# Nanobody substitutions at the interface with a DUF2508 family protein

The target is a DUF2508 family protein from Bacillaceae.

Target sequence: MFGRKQKLREEYDQKLINLMTTARKDWIHQKSLVDMSFEYDEELNYYKMTAEAKYFFLFREAKKRNLRIKV

Starting nanobody, numbered sequentially along the chain: QLQLVESGGGLVQAGGSLRLSCTASGSTYKMGWFRQGPGKEREFVASISWSSGTTYYADSVKGRFTISRDNAKNTLYLQMNSLKSEDTAVYYCAAITRNPGGYPELHWGKGTRVTVSS

The predicted pose of the binder on its target:
Amino acid sequence: MFGRKQKLREEYDQKLINLMTTARKDWIHQKSLVDMSFEYDEELNYYKMTAEAKYFFLFREAKKRNLRIKV
Amino acid sequence: QLQLVESGGGLVQAGGSLRLSCTASGSTYKMGWFRQGPGKEREFVASISWSSGTTYYADSVKGRFTISRDNAKNTLYLQMNSLKSEDTAVYYCAAITRNPGGYPELHWGKGTRVTVSS
Repeated sequence: MFGRKQKLREEYDQKLINLMTTARKDWIHQKSLVDMSFEYDEELNYYKMTAEAKYFFLFREAKKRNLRIKV
Repeated sequence: QLQLVESGGGLVQAGGSLRLSCTASGSTYKMGWFRQGPGKEREFVASISWSSGTTYYADSVKGRFTISRDNAKNTLYLQMNSLKSEDTAVYYCAAITRNPGGYPELHWGKGTRVTVSS
């Protein structure tokens, strides 16, 4: 029973790290689109803000679990 | 699939100049340059609207770098003057394609390396 709980935690932690990595890449992608556009584009800014919010939500979850993520 | 081919990277001394080129295989809405220095994240350098020719620059390169285009050759240029060691990076050509009413698509080149020595 003890080893099974530890294994489930490790698997969840790795999934969280993977999600964070993907979310960060999406945020950087959307930021690059906004940077290239320079002129205000409400749709592009919305997608950037959404991707940013997703990343920082996952970042806060990782912080609660004391995880470190190499970039 | 849009292809972007950069050239013109190399080794240059601080205070020197270098000109980068990027040829696109098809039509674009906007083109620009990003760079990634050692241990740093990729950052915006400059962009140009393909139809209007309107340019934008990151503050760190304003007054030193000039972005331009040749529509006939479908080629983007970056003239880099007064180069500093912090300009050392892999420089990436980037392009946005956009159909009317569609979401813009971002395309990347493979990069060209610029090293500024002191």

All the structures here, and all the gains, losses and neutral effects, are computed estimates rather than measurements.

## The binder's first loop and the strand that follows it

In the modelled complex, the variant with T to P at position 28 binds about as favorably as the running best, which is the starting design. Neither threonine nor proline makes a lasting contact with the target, so there is probably little to gain or lose here. Binder Y103 loses its contact with target E43, at no evident cost. Threonine stays.

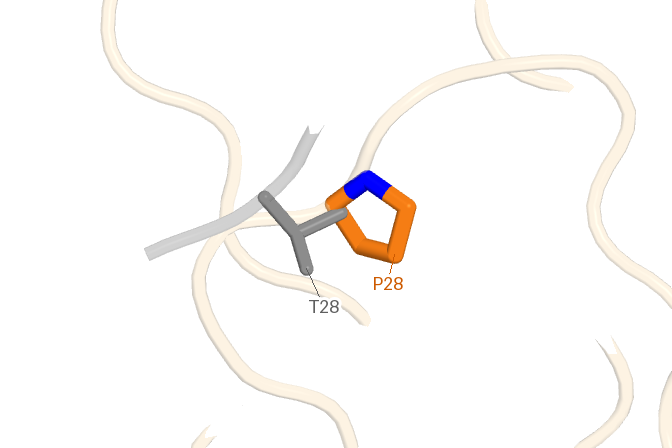
T to P at position 28, with the old side chain gray and the new one orange; target residues, blue in close-ups, are too distant to appear here. The close-ups each come from a single predicted structure, whose polar contacts are dashed; the description keeps to bonds found in a majority of the models.

For K to H at position 30, the predicted effect on binding is essentially nil. The lysine lies against target S37, hydrogen-bonds to its backbone and forms a salt bridge with target E39, whereas histidine only grazes target M36 and S37. Those polar contacts seem to be worth little in this pose, perhaps because water competes for them. Lysine is kept.

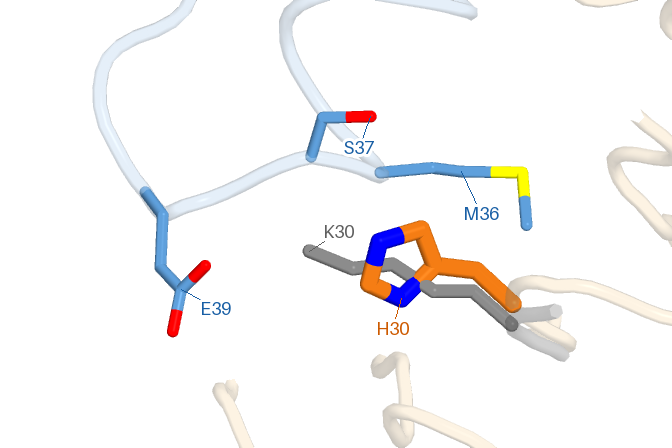
K to H at position 30, beside target M36, S37 and E39.

With G to L at position 32, the binder is predicted to bind the target more readily. Leucine, like the glycine before it, only brushes target M36, but the whole nanobody settles differently. Binder Y29 now hydrogen-bonds to target D41 and rests against both D41 and E43. In exchange, binder F34 leaves target S32, binder F44 leaves target D35, and the salt bridge from binder E41 to target R24 breaks.

The benefit probably comes from this repositioning, with the added bulk or the stiffer backbone changing how the nearby loops are presented. This variant becomes the running best, and L32 is carried forward.

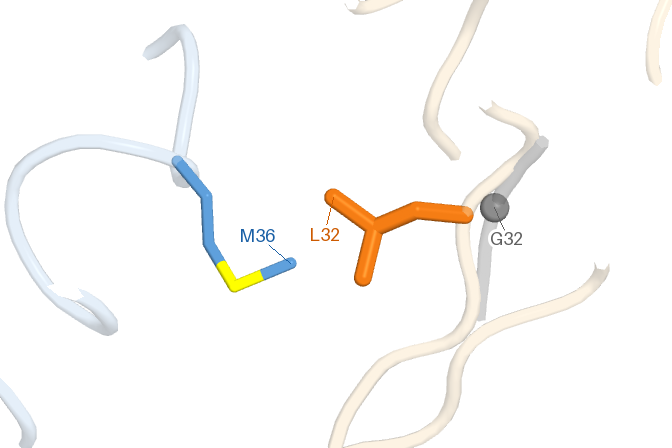
G to L at position 32 near target M36, with the old binder laid onto the new pose.

## The third loop against target L33, L44 and Y47

The next substitution is P to V at position 104. This binder is predicted to bind far more weakly than the running best. The proline sits against target L44 and Y47, while its backbone hydrogen-bonds to target Q30. With valine, no reliable placement on the target emerges, so there are no new contacts to inspect. Valine is nonpolar and similar in size, which suggests that the missing feature is the proline ring and its restraint on the backbone.

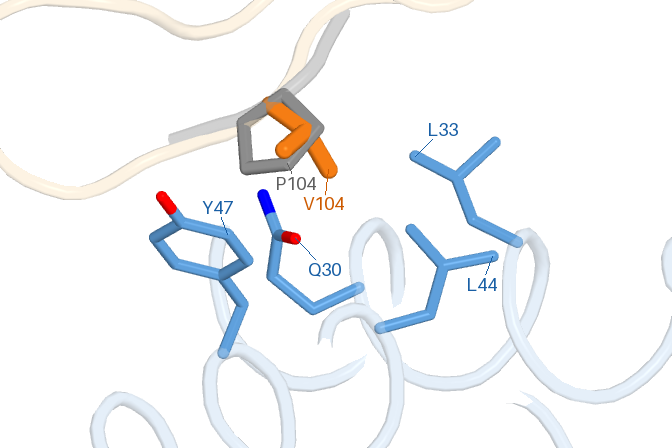
P to V at position 104, among target Q30, L33, L44 and Y47.

Next to the running best, the variant with I to L at position 96 is computed to bind much worse. Both side chains touch target L33 and L44. Elsewhere, binder P104 gains packing against target Q30, and binder Y29 loses its packing against target D41. These small changes do not readily explain so large a drop. Isoleucine branches closer to the backbone, and that shape may be what seats the loop, so I96 stays.

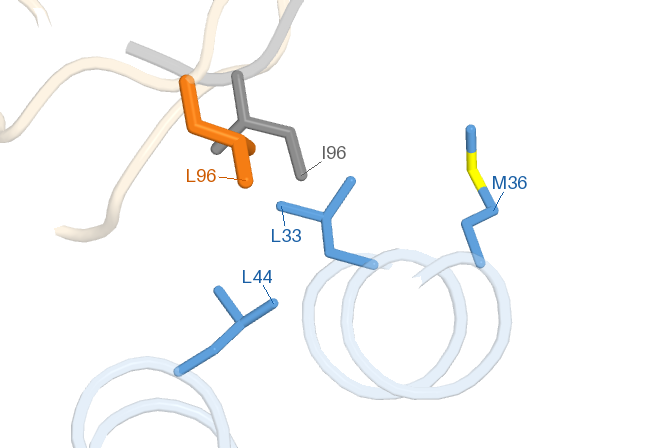
I to L at position 96, facing target L33, M36 and L44.

With P to L at position 104, the modelled binder appears to hold the target far less tightly. Leucine could in principle offer more nonpolar surface to target L44 and Y47, the proline's partners, yet the complex has no well-defined arrangement. As with valine, hydrophobicity alone seems unable to stand in for the ring.

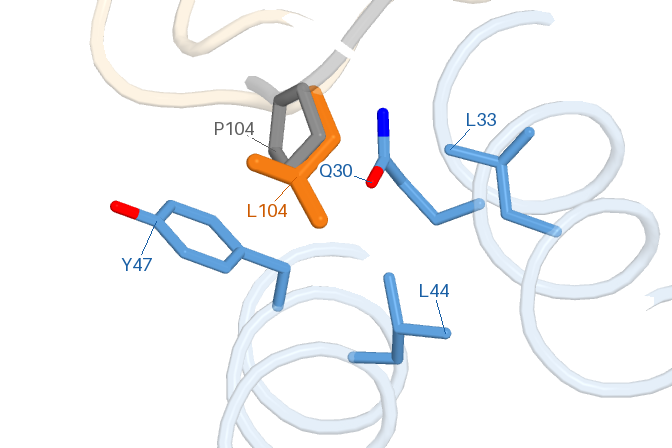
P to L at position 104, with target Q30, L33, L44 and Y47.

## Around target D41, E43 and L44

In the computed complex, the variant with K to R at position 30 binds less favorably than the running best. In the pose adopted since L32 came in, the lysine hydrogen-bonds to target S37 and forms its salt bridge with target D41. Arginine keeps the salt bridge but loses the hydrogen bond. Charge alone is apparently not enough, and the broad guanidinium group may fit between these target residues less well than lysine's compact tip.

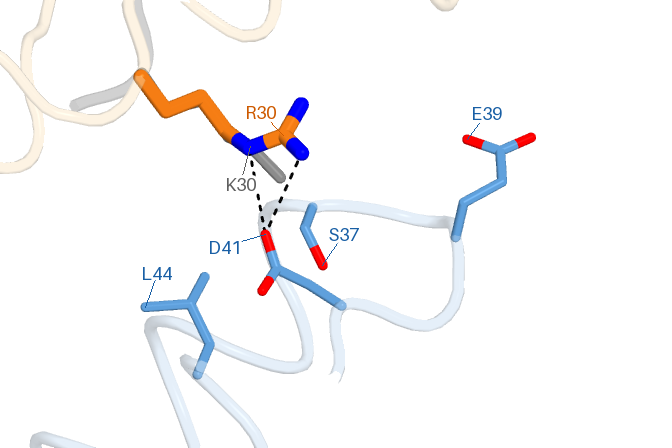
K to R at position 30, near target S37, E39, D41 and L44.

The predicted effect of Y to N at position 29 is strongly unfavorable. The tyrosine lies across target D41, E43 and L44 and hydrogen-bonds to D41, while asparagine scarcely reaches E43. Binder K30 picks up a salt bridge with target E39, which does not make up the difference. A short polar side chain probably leaves too much of this surface uncovered.

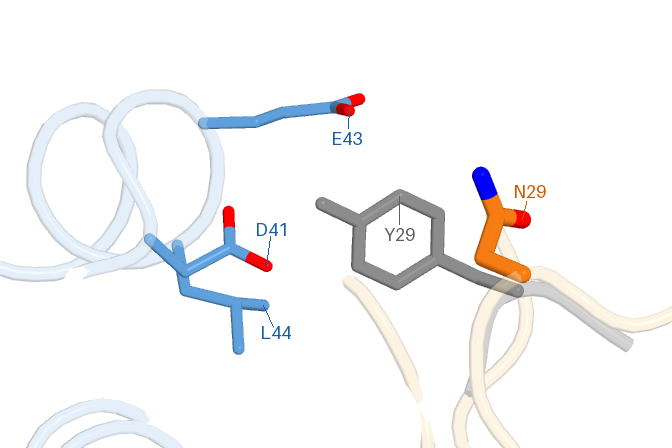
Y to N at position 29, opposite target D41, E43 and L44.

Given Y to L at position 29, the binder is expected to bind much less readily. Leucine keeps contact with target E43 but gives up target L44, along with both the packing and the hydrogen bond at target D41. It seems that a nonpolar side chain does no better than a polar one if it lacks tyrosine's reach. Y29 stays in place.

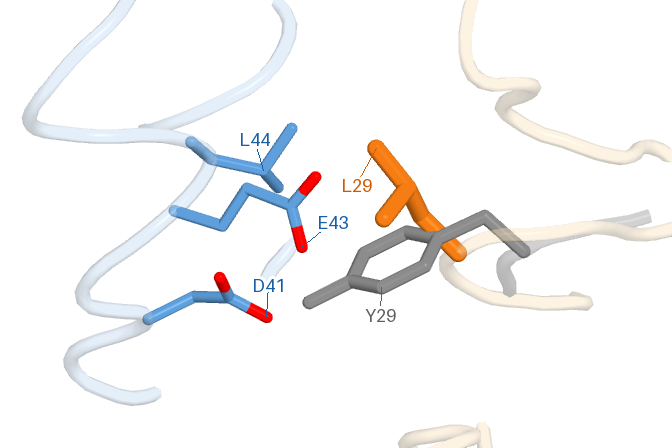
Y to L at position 29, with target D41, E43 and L44.

Now take I to T at position 96. This binder is computed to bind far more weakly than the running best, and it cannot be placed on the target with any certainty. Threonine shares isoleucine's branching, but it is smaller and would bring a hydroxyl to where isoleucine meets target L33 and L44. Taken with the leucine variant, this suggests that the position needs both isoleucine's shape and its nonpolar bulk.

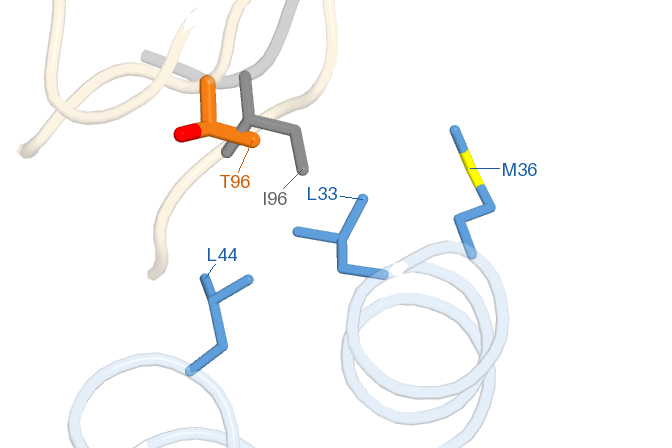
I to T at position 96, alongside target L33, M36 and L44.

Compared with the running best, the variant with K to Y at position 30 is predicted to bind much worse. Tyrosine makes respectable contacts, lying against target S37, D41 and L44 and hydrogen-bonding to D41. It lacks, however, the lysine's salt bridge to D41 and hydrogen bond to S37. Histidine was tolerated before the pose shifted, so the preference for lysine probably belongs to the present arrangement, where added packing does not repay the lost charge pairing.

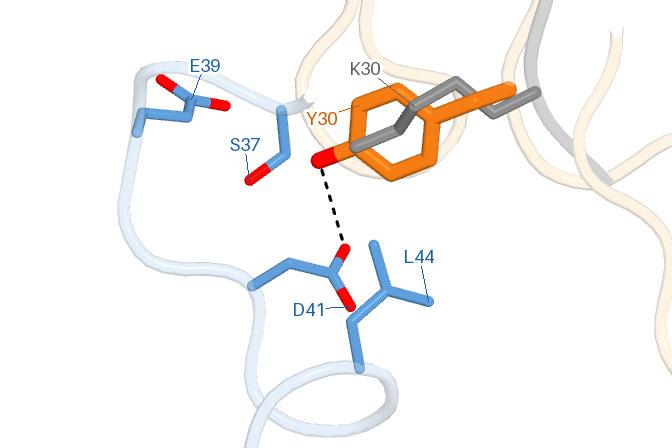
K to Y at position 30, among target S37, E39, D41 and L44.

## The helical surface around target Q30 and Y47

With Y to F at position 103, the modelled binder appears to bind about as tightly as the running best. Tyrosine rests on target D26, Q30, Y47 and A51, and phenylalanine keeps all of these while also touching target T50. The ring seems to do the work, with little help from the hydroxyl. As there is no clear gain, tyrosine is retained.

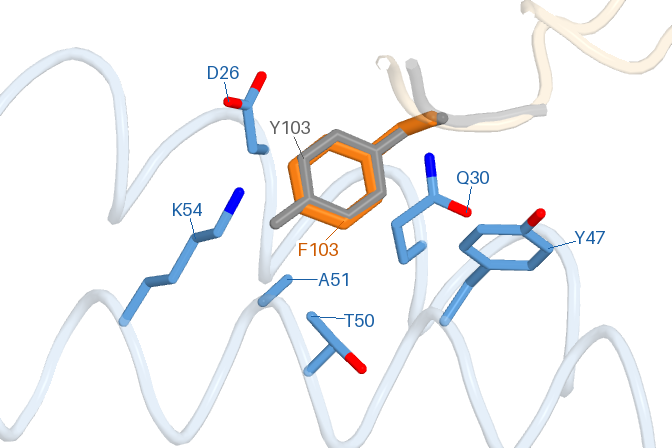
Y to F at position 103, with target D26, Q30, Y47, T50, A51 and K54.

In the predicted complex, the variant with P to Q at position 104 binds far less favorably than the running best. Glutamine is flexible and can form hydrogen bonds, but no dependable pose shows it replacing the proline's contacts with target Q30, L44 and Y47. That a polar residue fares like the nonpolar ones again points to loop geometry.

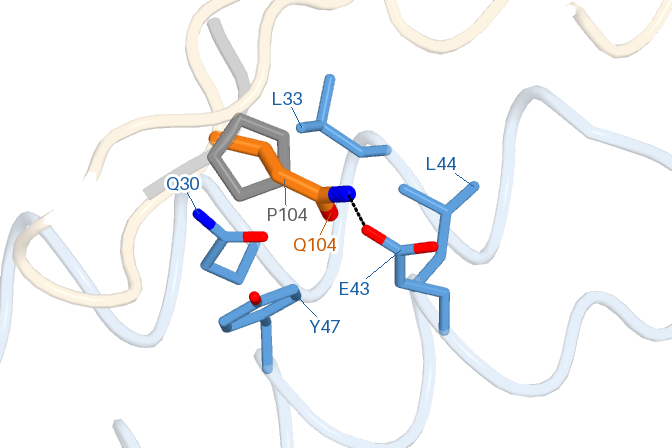
P to Q at position 104, near target Q30, L33, E43, L44 and Y47.

## The target's loop and the helix ends beside it

For Y to F at position 29, the computed effect on binding is unfavorable. Phenylalanine still covers target E43 and L44, but without the hydroxyl it neither hydrogen-bonds to target D41 nor packs against it. The penalty is smaller than for asparagine or leucine, so both ring and hydroxyl probably contribute. The same substitution is neutral at binder position 103, where the tyrosine has no hydrogen bond with the target to lose.

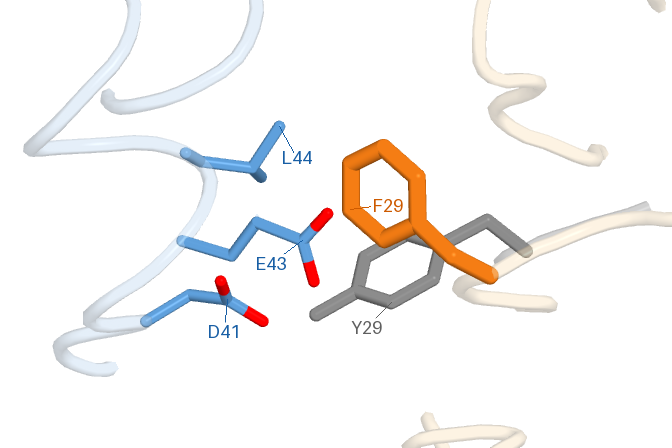
Y to F at position 29, beside target D41, E43 and L44.

With A to D at position 94, the binder is predicted to bind less readily. Alanine has no persistent target contact in the running best, and aspartate only skims target M36, while binder K30 gains a salt bridge with target E39. The contacts do not account for the loss. One possibility is the cost of holding a carboxylate in a sheltered spot with no polar partner. Alanine stays.

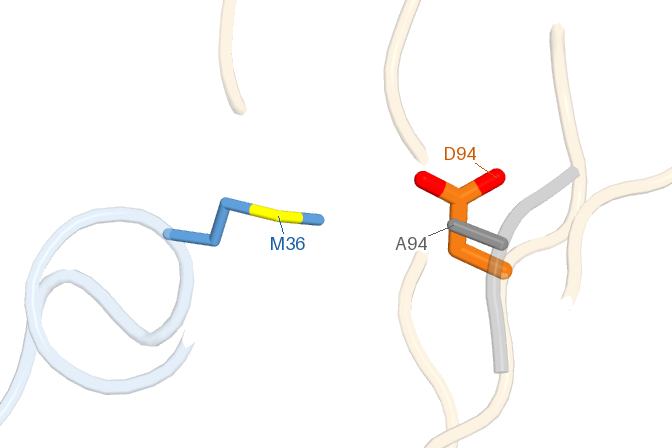
A to D at position 94, near target M36.

Consider Y to K at position 29. This binder is expected to bind more weakly than the running best. Lysine forms salt bridges with target D41 and E43 and lays its chain along E43 and L44, and binder K30 adds a salt bridge with target E39. Even so, charge pairing apparently cannot replace the tyrosine's fit and hydrogen bond at D41. Lysine and phenylalanine, the less damaging replacements here, both keep contact with target L44, which may be what limits the loss.

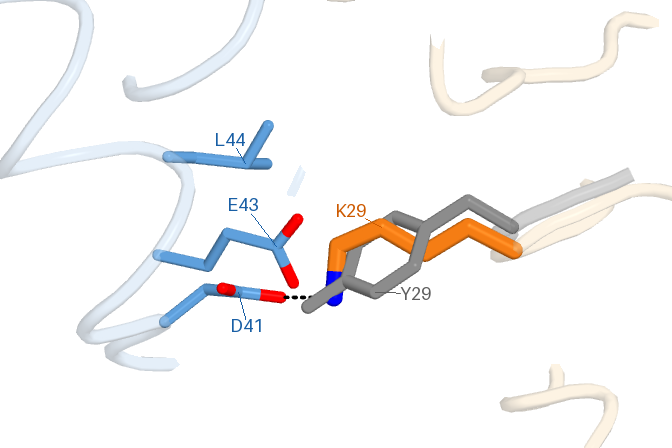
Y to K at position 29, facing target D41, E43 and L44.

Set beside the running best, the variant with P to Y at position 104 is predicted to bind far worse. An aromatic ring might look like a good partner for target L44 and Y47, but the binder's placement again becomes uncertain. Branched, polar and aromatic replacements all share this outcome, so the simplest inference is that proline shapes the loop to meet these residues and target Q30. It remains in the running best.

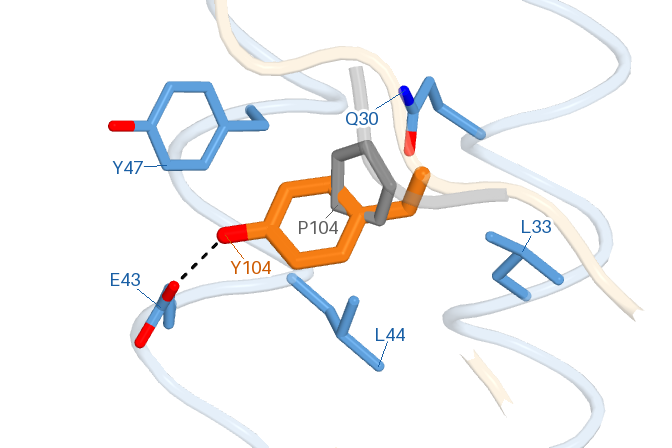
P to Y at position 104, with target Q30, L33, E43, L44 and Y47.

## The stretch from target H29 to E39

With Y to F at position 56, the binder is modelled to bind about as tightly as before. Both rings lie against target F38 and E39, and only the tyrosine's hydrogen bond to E39 is lost. That bond seems to add little, possibly because water serves the glutamate just as well. The running best keeps its tyrosine.

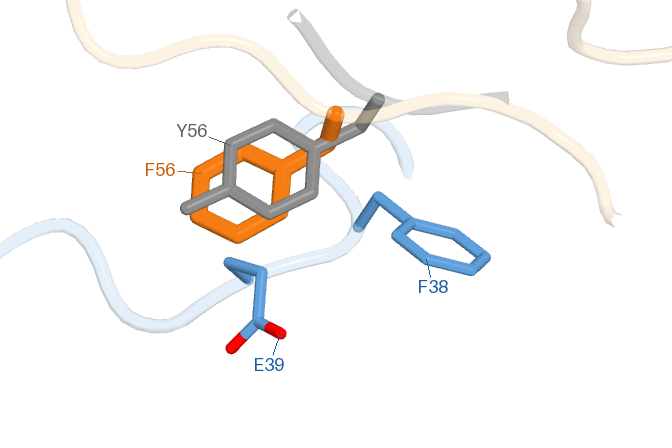
Y to F at position 56, next to target F38 and E39.

In the modelled complex, the variant with L to D at position 106 binds more favorably than the running best. Leucine sits against target L33 and M36. Aspartate preserves those contacts and adds a hydrogen bond to target H29, while binder I96 gains contact with target M36. The position appears to lie at the edge of the nonpolar patch, where a short acidic side chain can stay in touch with the patch and offer its carboxylate to the histidine. The aspartate at binder position 94 finds no such partner on the target. D106 is kept, and this variant becomes the running best.

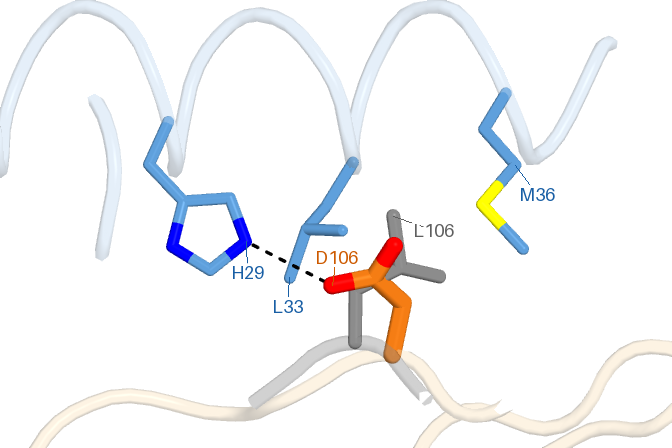
L to D at position 106, with target H29, L33 and M36.

## The interface as a whole

The best design overall combines G to L at position 32 with L to D at position 106. It is predicted to bind far better than the starting nanobody, although its modelled interface carries only moderate confidence.

Final sequence: QLQLVESGGGLVQAGGSLRLSCTASGSTYKMLWFRQGPGKEREFVASISWSSGTTYYADSVKGRFTISRDNAKNTLYLQMNSLKSEDTAVYYCAAITRNPGGYPEDHWGKGTRVTVSS

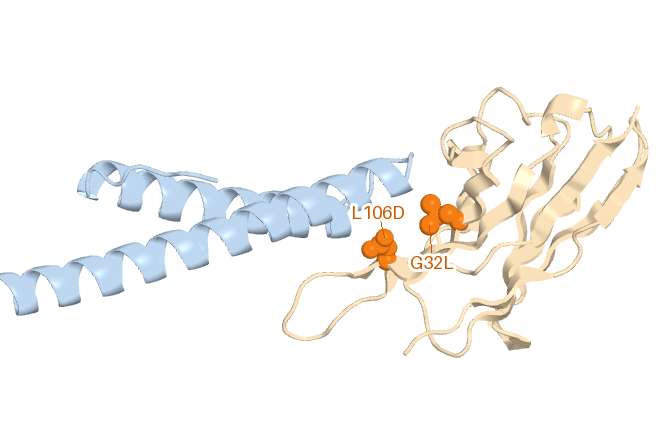
The whole final complex, with the target pale blue, the binder pale orange and the substituted side chains, L32 and D106, as orange spheres.

The predictions favor a binder that covers the target's nonpolar L33, M36, L44 and Y47 with closely fitting side chains. That means isoleucine at binder position 96 and proline at 104, whose backbone also bonds to target Q30. At position 103, either tyrosine or phenylalanine serves. Leucine is preferred to glycine at 32, where in the final model it joins binder F34, I96, D106 and W108 around target M36.

Around that core, the predictions favor well-placed polar groups: tyrosine at binder position 29 to span target D41, E43 and L44, lysine at 30 to pair with target D41, and aspartate at 106 to hydrogen-bond to target H29. Proline at 28 and phenylalanine at 56 are tolerated but bring no clear benefit.

They disfavor replacing binder P104 or I96, even with similar residues, as well as shortening Y29 or removing its hydroxyl, exchanging K30 for arginine or tyrosine, and putting aspartate at 94. Nor do they reward trading Y29 for a positive charge, however acidic the target surface beside it.